The starting design is a 63-residue minibinder with no reliably modelled position on its target, an Actinomycetes protein annotated as "polyketide cyclase / dehydrase and lipid transport" (possibly one domain of it). All structures here are computed, and each mutation's effect is inferred from a prediction of the interface, not measured.

Target: MSHFEITRMTEIDAPLDRVHALVNTLREWERWSPWQDADPDMRQDYSGPASGEGATMHWAGNAKAGEGIMRIVSSAPHLIQVGLTFLKPFKAENTVAFTLEPLGAGEGAGANGDGTRVMWTMTGEQTWFERLMFRVMSMERRLAADFDKGLARLKAEAEAG

Starting design: DDDEDEAFRAALRALVRAARRELRRGGDPEEVRRVFERDLEQLLFMYKMFKNDDPSLAALAAQ

Computed backbone of the complex, before any changes:
């Protein structure tokens, strides 16, 4: 098994608490997550707390969306960790982390002083063949594009509020 | 297109080569077949996704 890691970043002109709330509340992901594009009619069942650690969502959709479970496993002011358990089409486990940092701390806070840098990191483990497929099928580039789409939507949602 | 077909063929050749290598090493034929079939199923699924549409994040995160 080998470890993979993909990180994308955006800078949002909105307070950290606003950005945090959009990530920390799984029902809010429906407003910005790129997963909605895969199956706009997919079933999404929420359980546990409305937000924060223990919040859980089970999705089941078409062949493109698949089936899985998303759970916030740790929630802190600057770091939210989400466990992803994929059940269909194939079983997989991934960890997602959102790192939130104030923008411009110690810089001219006259750039509104309310900015937030968001880093979206996904990690997981791969067999040798999965790593080969990942490389030869350009999967990292495709995942990065989806992450960038999700981050752009998160930015738009946060800045509208 | 041709690059995706080439990547598919290369991955398939690598998978076949690995299965044959395990059999030459005295690996259990039933286990070698099971692993080969699992990996082949994953490869075919990914190839189908490339030919139809851009894959979603959930589909890309599948093994």
């Amino acid at each position: 098994m080998s470890h993979f890691e993909i990180t994308r970043m955006t800078e949002i002109d909105a307070p950290l608490d606003r950005v945090h709330a959009l990530v920390n509340t799984l029902r809010e992901w429906e407003r910005w997550s790129p997963w909605q594009d895969a199956d706009p009619d997919m079933r999404q069942d929420y359980s546990g707390p409305a937000s924060g650690e223990g919040a859980t969502m089970h999705w089941a959709g078409n062949a493109k969306a698949g089936e899985g479970i998303m759970r916030i496993v740790s929630s802190a002011p600057h770091l939210i960790q989400v466990g992803l358990t994929f059940l269909k089409p194939f079983k997989a486990e991934n960890t997602v982390a959102f790192t939130l940092e104030p923008l411009g701390a110690g810089e001219g806070a006259g750039a509104n002083g309310d900015g937030t840098r968001v880093m979206w990191t996904m990690t997981g483990e791969q067999t040798w063949f999965e790593r080969l497929m990942f490389r030869v099928m350009s999967m990292e580039r495709r995942l990065a594009a989806d992450f960038d789409k999700g981050l752009a939507r998160l930015k738009a949602e946060a800045e509208a509020g | 297109d041709d690059d995706e077909d080439e990547a598919f063929r290369a991955a398939l050749r690598a998978l076949v080569r690995a299965a044959r290598r395990e059999l030459r090493r005295g690996g259990d034929p039933e286990e070698v077949r099971r692993v080969f079939e699992r990996d082949l199923e994953q490869l075919l699924f990914m190839y189908k996704m490339f030919k139809n549409d851009d894959p979603s994040l959930a589909a890309l995160a599948a093994q």

## Trial 1: position 11

With A to L at position 11, predicted affinity rises sharply. The previously unplaced binder now settles on the target, and L11, in its first helix, lies against the target's F129, L132, M133, V136 and M137. Leucine probably fills this greasy helical surface as alanine cannot. This variant becomes the current lead.

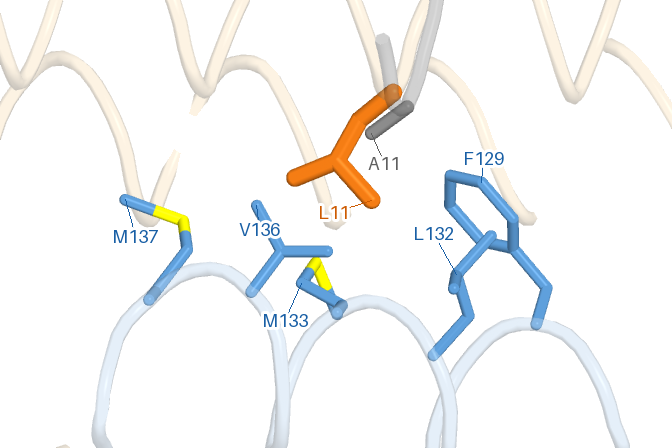
A to L at position 11 beside target F129, L132, M133, V136 and M137, with the old side chain gray, the new one orange and target residues blue. Here and below, any dashes link polar atoms that lie close in one sampled model; the text goes by what most predictions agree on, which may be fewer bonds.

## Trial 2: position 39

D to N at position 39 leaves computed binding essentially unchanged. Both side chains rest on the target's F129 from the second helix, so the negative charge seems dispensable. The current lead keeps D39.

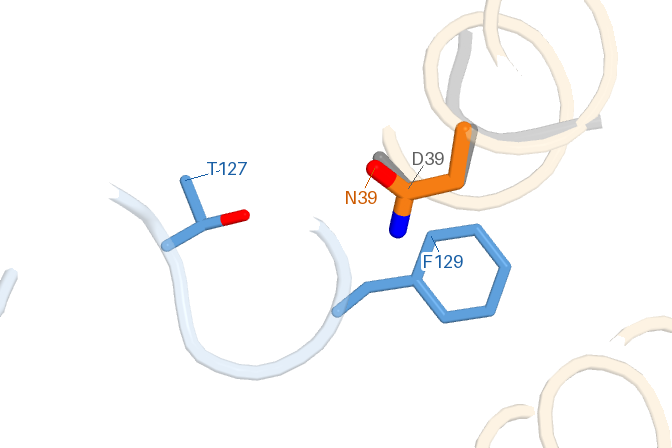
D to N at position 39, with target T127 and F129.

## Trial 3: position 27

Predicted affinity holds steady with G to R at position 27. Neither residue in this loop makes lasting contact with the target. Binder Q42 gains a contact with target E130, to no evident benefit, and the mutation is dropped.

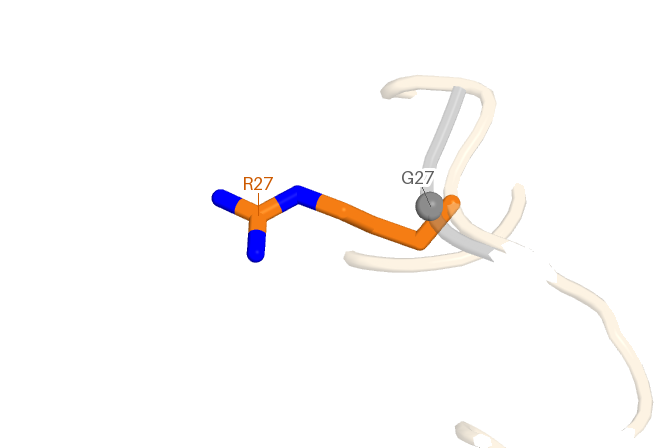
G to R at position 27, with no target residue near enough to draw.

## Trial 4: position 11

L to W at position 11 sends computed binding steeply down. Leucine's hydrophobic contacts give way to a binder with no dependable placement. With alanine apparently too small and tryptophan probably too bulky, the site seems to select for size and shape. L11 stays.

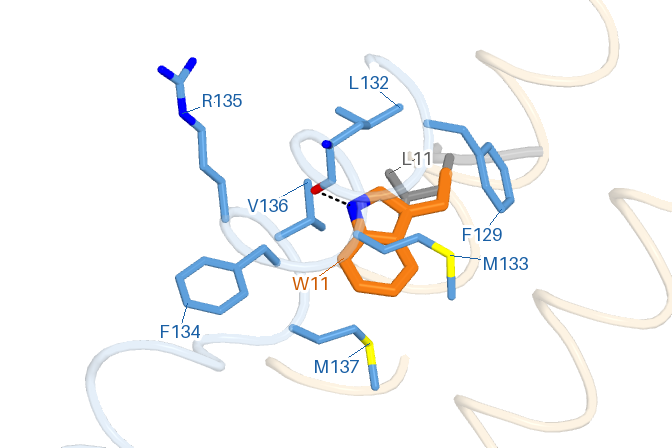
L to W at position 11, with target F129 and L132 through M137.

## Trial 5: position 63

Predicted affinity rises with Q to M at position 63. The terminal glutamine lay against the target's F134, whereas methionine meets F90 and M133, and binder Q42 also reaches target E130. A flexible, nonpolar side chain plausibly suits these aromatic and sulfur-bearing neighbours better than an amide does. M63 joins L11 in the current lead.

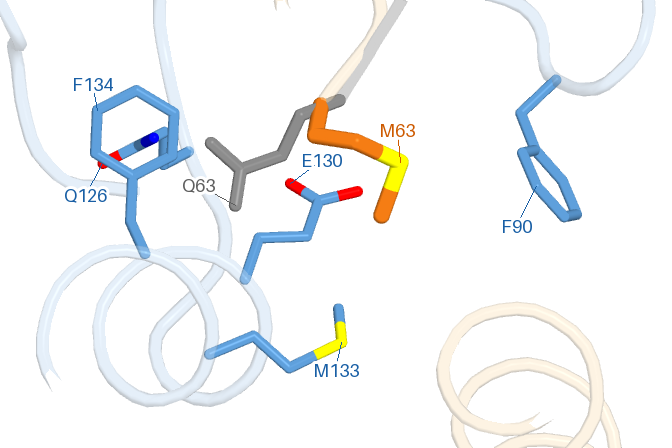
Q to M at position 63, with target F90, Q126, E130, M133 and F134.

## Trial 6: position 43

After L to E at position 43, predicted affinity falls heavily. Leucine in the second helix covers the target's F129 and M133, which binder L11 also touches, while the glutamate variant has no well-defined placement. The likely cause is the cost of burying a charge in this hydrophobic cluster. L43 is retained.

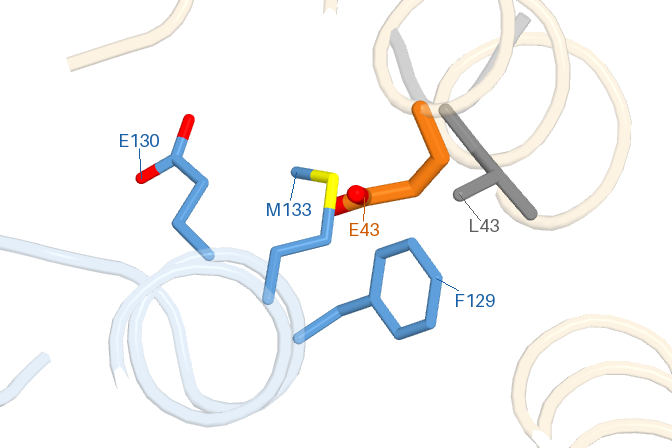
L to E at position 43, with the variant laid onto the earlier design's pose beside target F129, E130 and M133.

## Trial 7: position 46

M to W at position 46 makes little difference to computed binding. Tryptophan keeps this second-helix position's contact with target M139 and adds M137, while binder M63 picks up target F134. There seems to be room for the ring but no reward for it, so M46 remains.

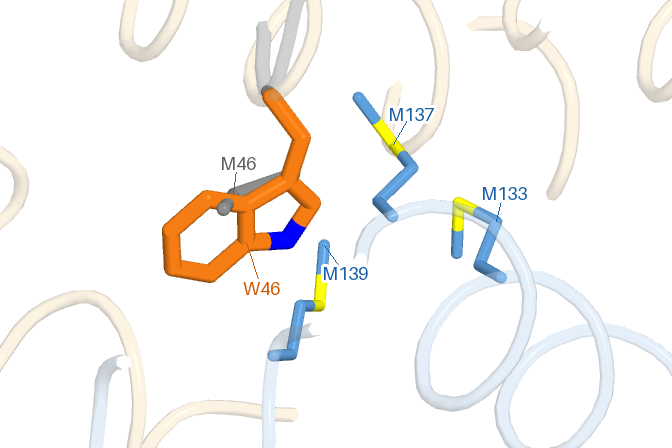
M to W at position 46, with target M133, M137 and M139.

## Trial 8: position 45

Computed binding goes down with F to L at position 45. From the second helix, phenylalanine spans the target's loop residues P89 and F90, but leucine reaches only F90. Binder M49 also loses target K64. A flat ring probably matches the proline and aromatic surfaces better, and the current lead keeps F45.

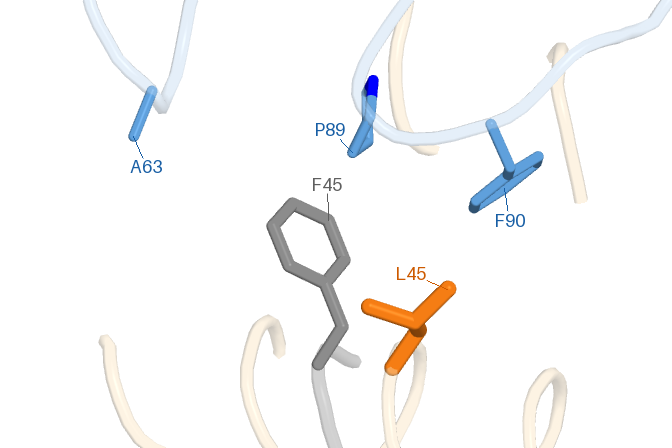
F to L at position 45, with target A63, P89 and F90.

## Trial 9: position 62

A to G at position 62 leaves predicted affinity about level. Alanine in the third helix sits against the target's F86, whereas glycine only grazes F86, F90, A92 and N94. The methyl group appears to contribute little, and the mutation is not kept.

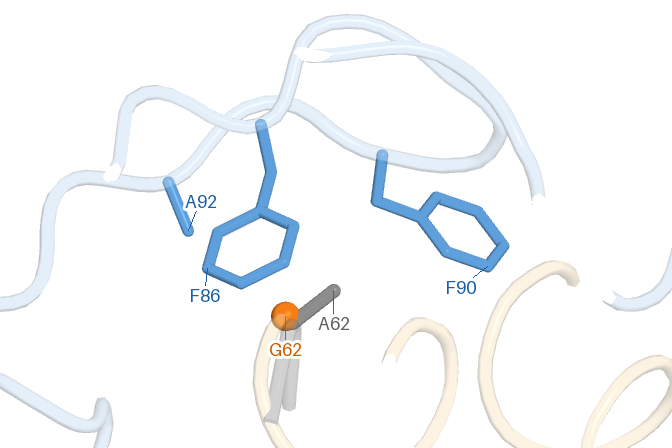
A to G at position 62, with target F86, F90 and A92.

## Trial 10: position 42

With Q to E at position 42, computed binding hardly moves. Both second-helix residues touch the target's F90 and E130, but a hydrogen bond to E130 is replaced by two negative charges close together. Binder M63 gains target F134, while binder S56 and L57 lose target K64 and L143, respectively. These contacts do not explain why the repulsion is tolerated. Q42 stays.

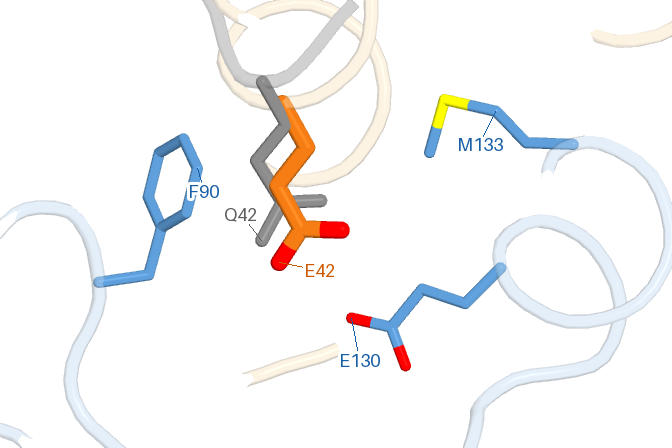
Q to E at position 42, with target F90, E130 and M133.

## Trial 11: positions 50 and 62

F to L at position 50 and A to S at position 62 are made together, and predicted affinity rises. In the second helix, L50 keeps phenylalanine's contacts with the target's M137, M139 and R142, while S62 adds target F90 to F86.

Binder S56 gains a hydrogen bond to the backbone of target A63, binder A58 forms a backbone-to-backbone one with target K64, and binder M63 meets target F134. Binder E41, M49 and L57 lose target F90, K64 and L143, respectively. The binder's tail may be seating better, but neither mutation can be credited alone. Both enter the current lead.

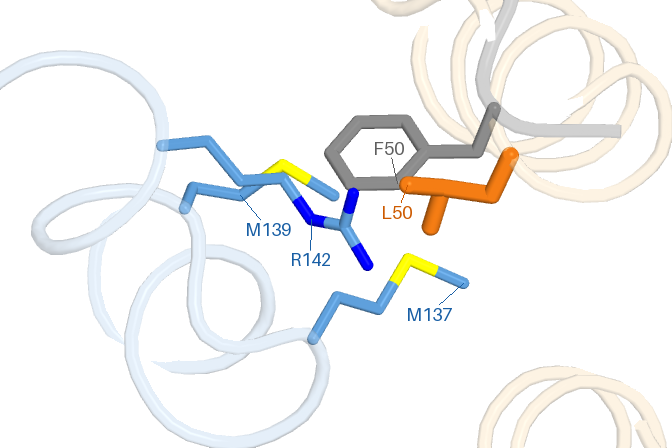
F to L at position 50, with target M137, M139 and R142.

## Trial 12: position 59

Predicted affinity is much the same after A to I at position 59. Alanine in the third helix only brushes the target's P89 and F90, while isoleucine presses on K64 and P89. Binder E41, M46 and M49 gain contacts too, but the new S56 and A58 hydrogen bonds disappear, as does Q42's packing on target E130. Gains and losses may cancel, and A59 is retained.

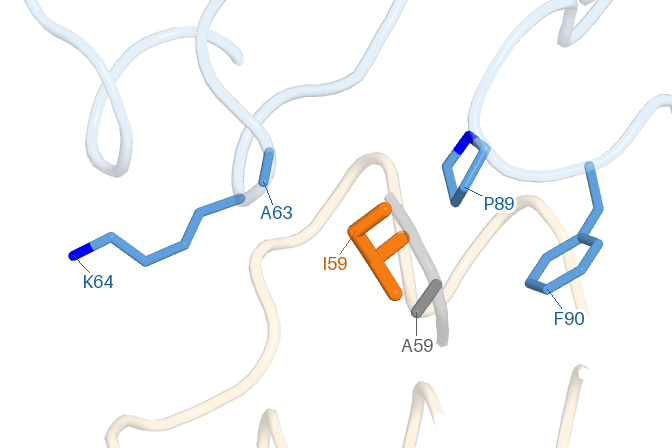
A to I at position 59, with target A63, K64, P89 and F90.

## Trial 13: positions 54 and 59

When D to E at position 54 is paired with A to M at position 59, computed binding goes down. Loop residue E54 still touches the target's K64 but lacks aspartate's salt bridge, and M59 finds no stable partner. New contacts elsewhere, including a salt bridge from binder E4 to target R142, do not compensate.

The S56, A58 and Q42 interactions lost in trial 12 vanish here too. Their loss was tolerated then, which makes the broken salt bridge a plausible cause, though the two mutations cannot be separated. Neither is kept.

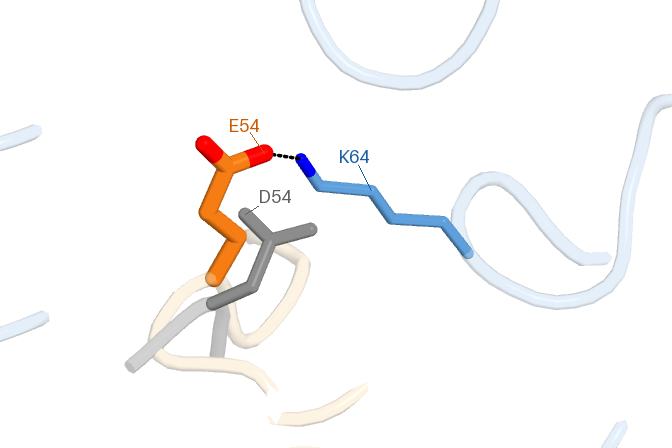
D to E at position 54, with target K64.

## Trial 14: position 60

L to I at position 60 has no appreciable effect on predicted affinity. Both isomers lie against the target's M139, R142 and L143 from the third helix. Isoleucine adds F134, and binder Q42 gains target M133. Either branching pattern seems to fit, and L60 stays.

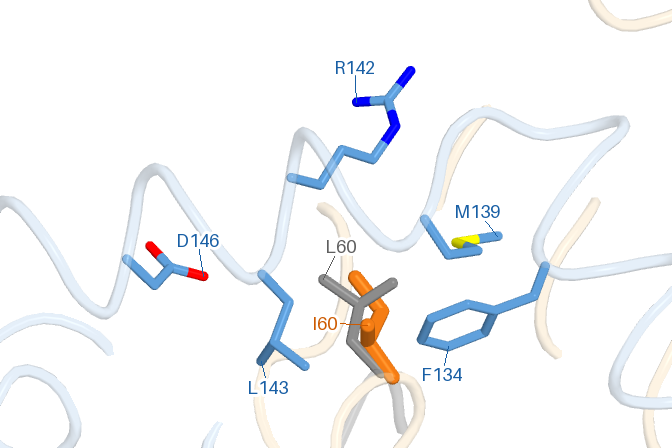
L to I at position 60, with target F134, M139, R142, L143 and D146.

## Trial 15: position 14

Predicted affinity falls with A to G at position 14. Alanine lightly touches the target's W128 and L132, and glycine makes no consistent contact. So small a loss hardly explains the result, but glycine may also loosen the first helix, which carries L11. The current lead keeps A14.

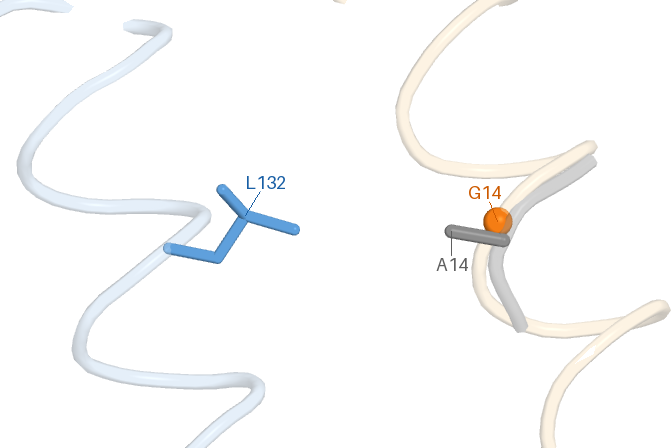
A to G at position 14, with target L132.

## Trial 16: position 39

D to W at position 39 brings computed binding down. Tryptophan extends the contact from the target's F129 to T127 and W128, while binder A58 loses its backbone hydrogen bond to target K64. Since asparagine was tolerated, bulk that shifts the binder is a likelier cause than the lost charge. D39 stays.

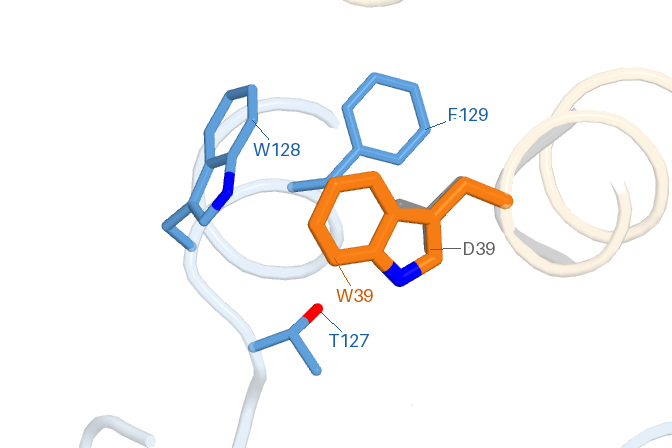
D to W at position 39, with target T127, W128 and F129.

## What the predictions favor

The best design is the one from trial 11, carrying L11, L50, S62 and M63. Its interface is modelled with confidence, and its predicted affinity is far above that of the start.

Final design: DDDEDEAFRALLRALVRAARRELRRGGDPEEVRRVFERDLEQLLFMYKMLKNDDPSLAALASM

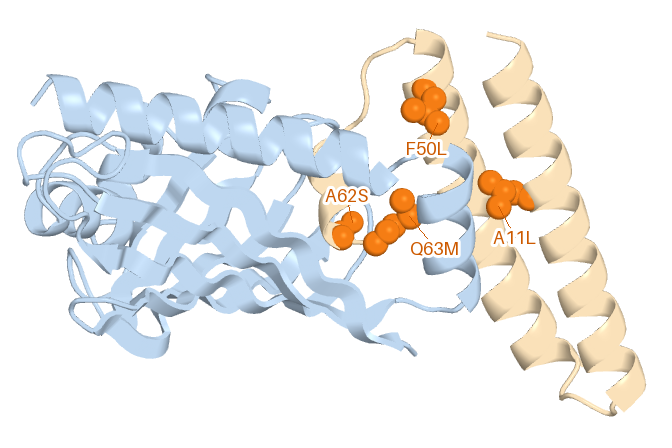
The final complex, with the target pale blue, the binder pale orange and side chains that differ from the start as orange spheres.

The predictions favor medium-sized hydrophobic side chains against the target's helical surface from F129 to M137, above all leucine at binder positions 11 and 43. They also favor an aromatic ring at 45 against target P89 and F90, and methionine at 63 among target F90, M133 and F134. Binder positions 46 and 60, near target M139, accept more than one nonpolar shape, and L50 with S62 is supported only as a pair.

Around target K64, the preferred model has a salt bridge from binder D54 and hydrogen bonds from S56 and A58, although their individual worth is uncertain. Small polar residues suit binder position 39, and alanine suits 14. The predictions argue against tryptophan at 11 or 39, glutamate at 43, leucine at 45 and glycine at 14, and they show that extra contact alone need not raise computed binding.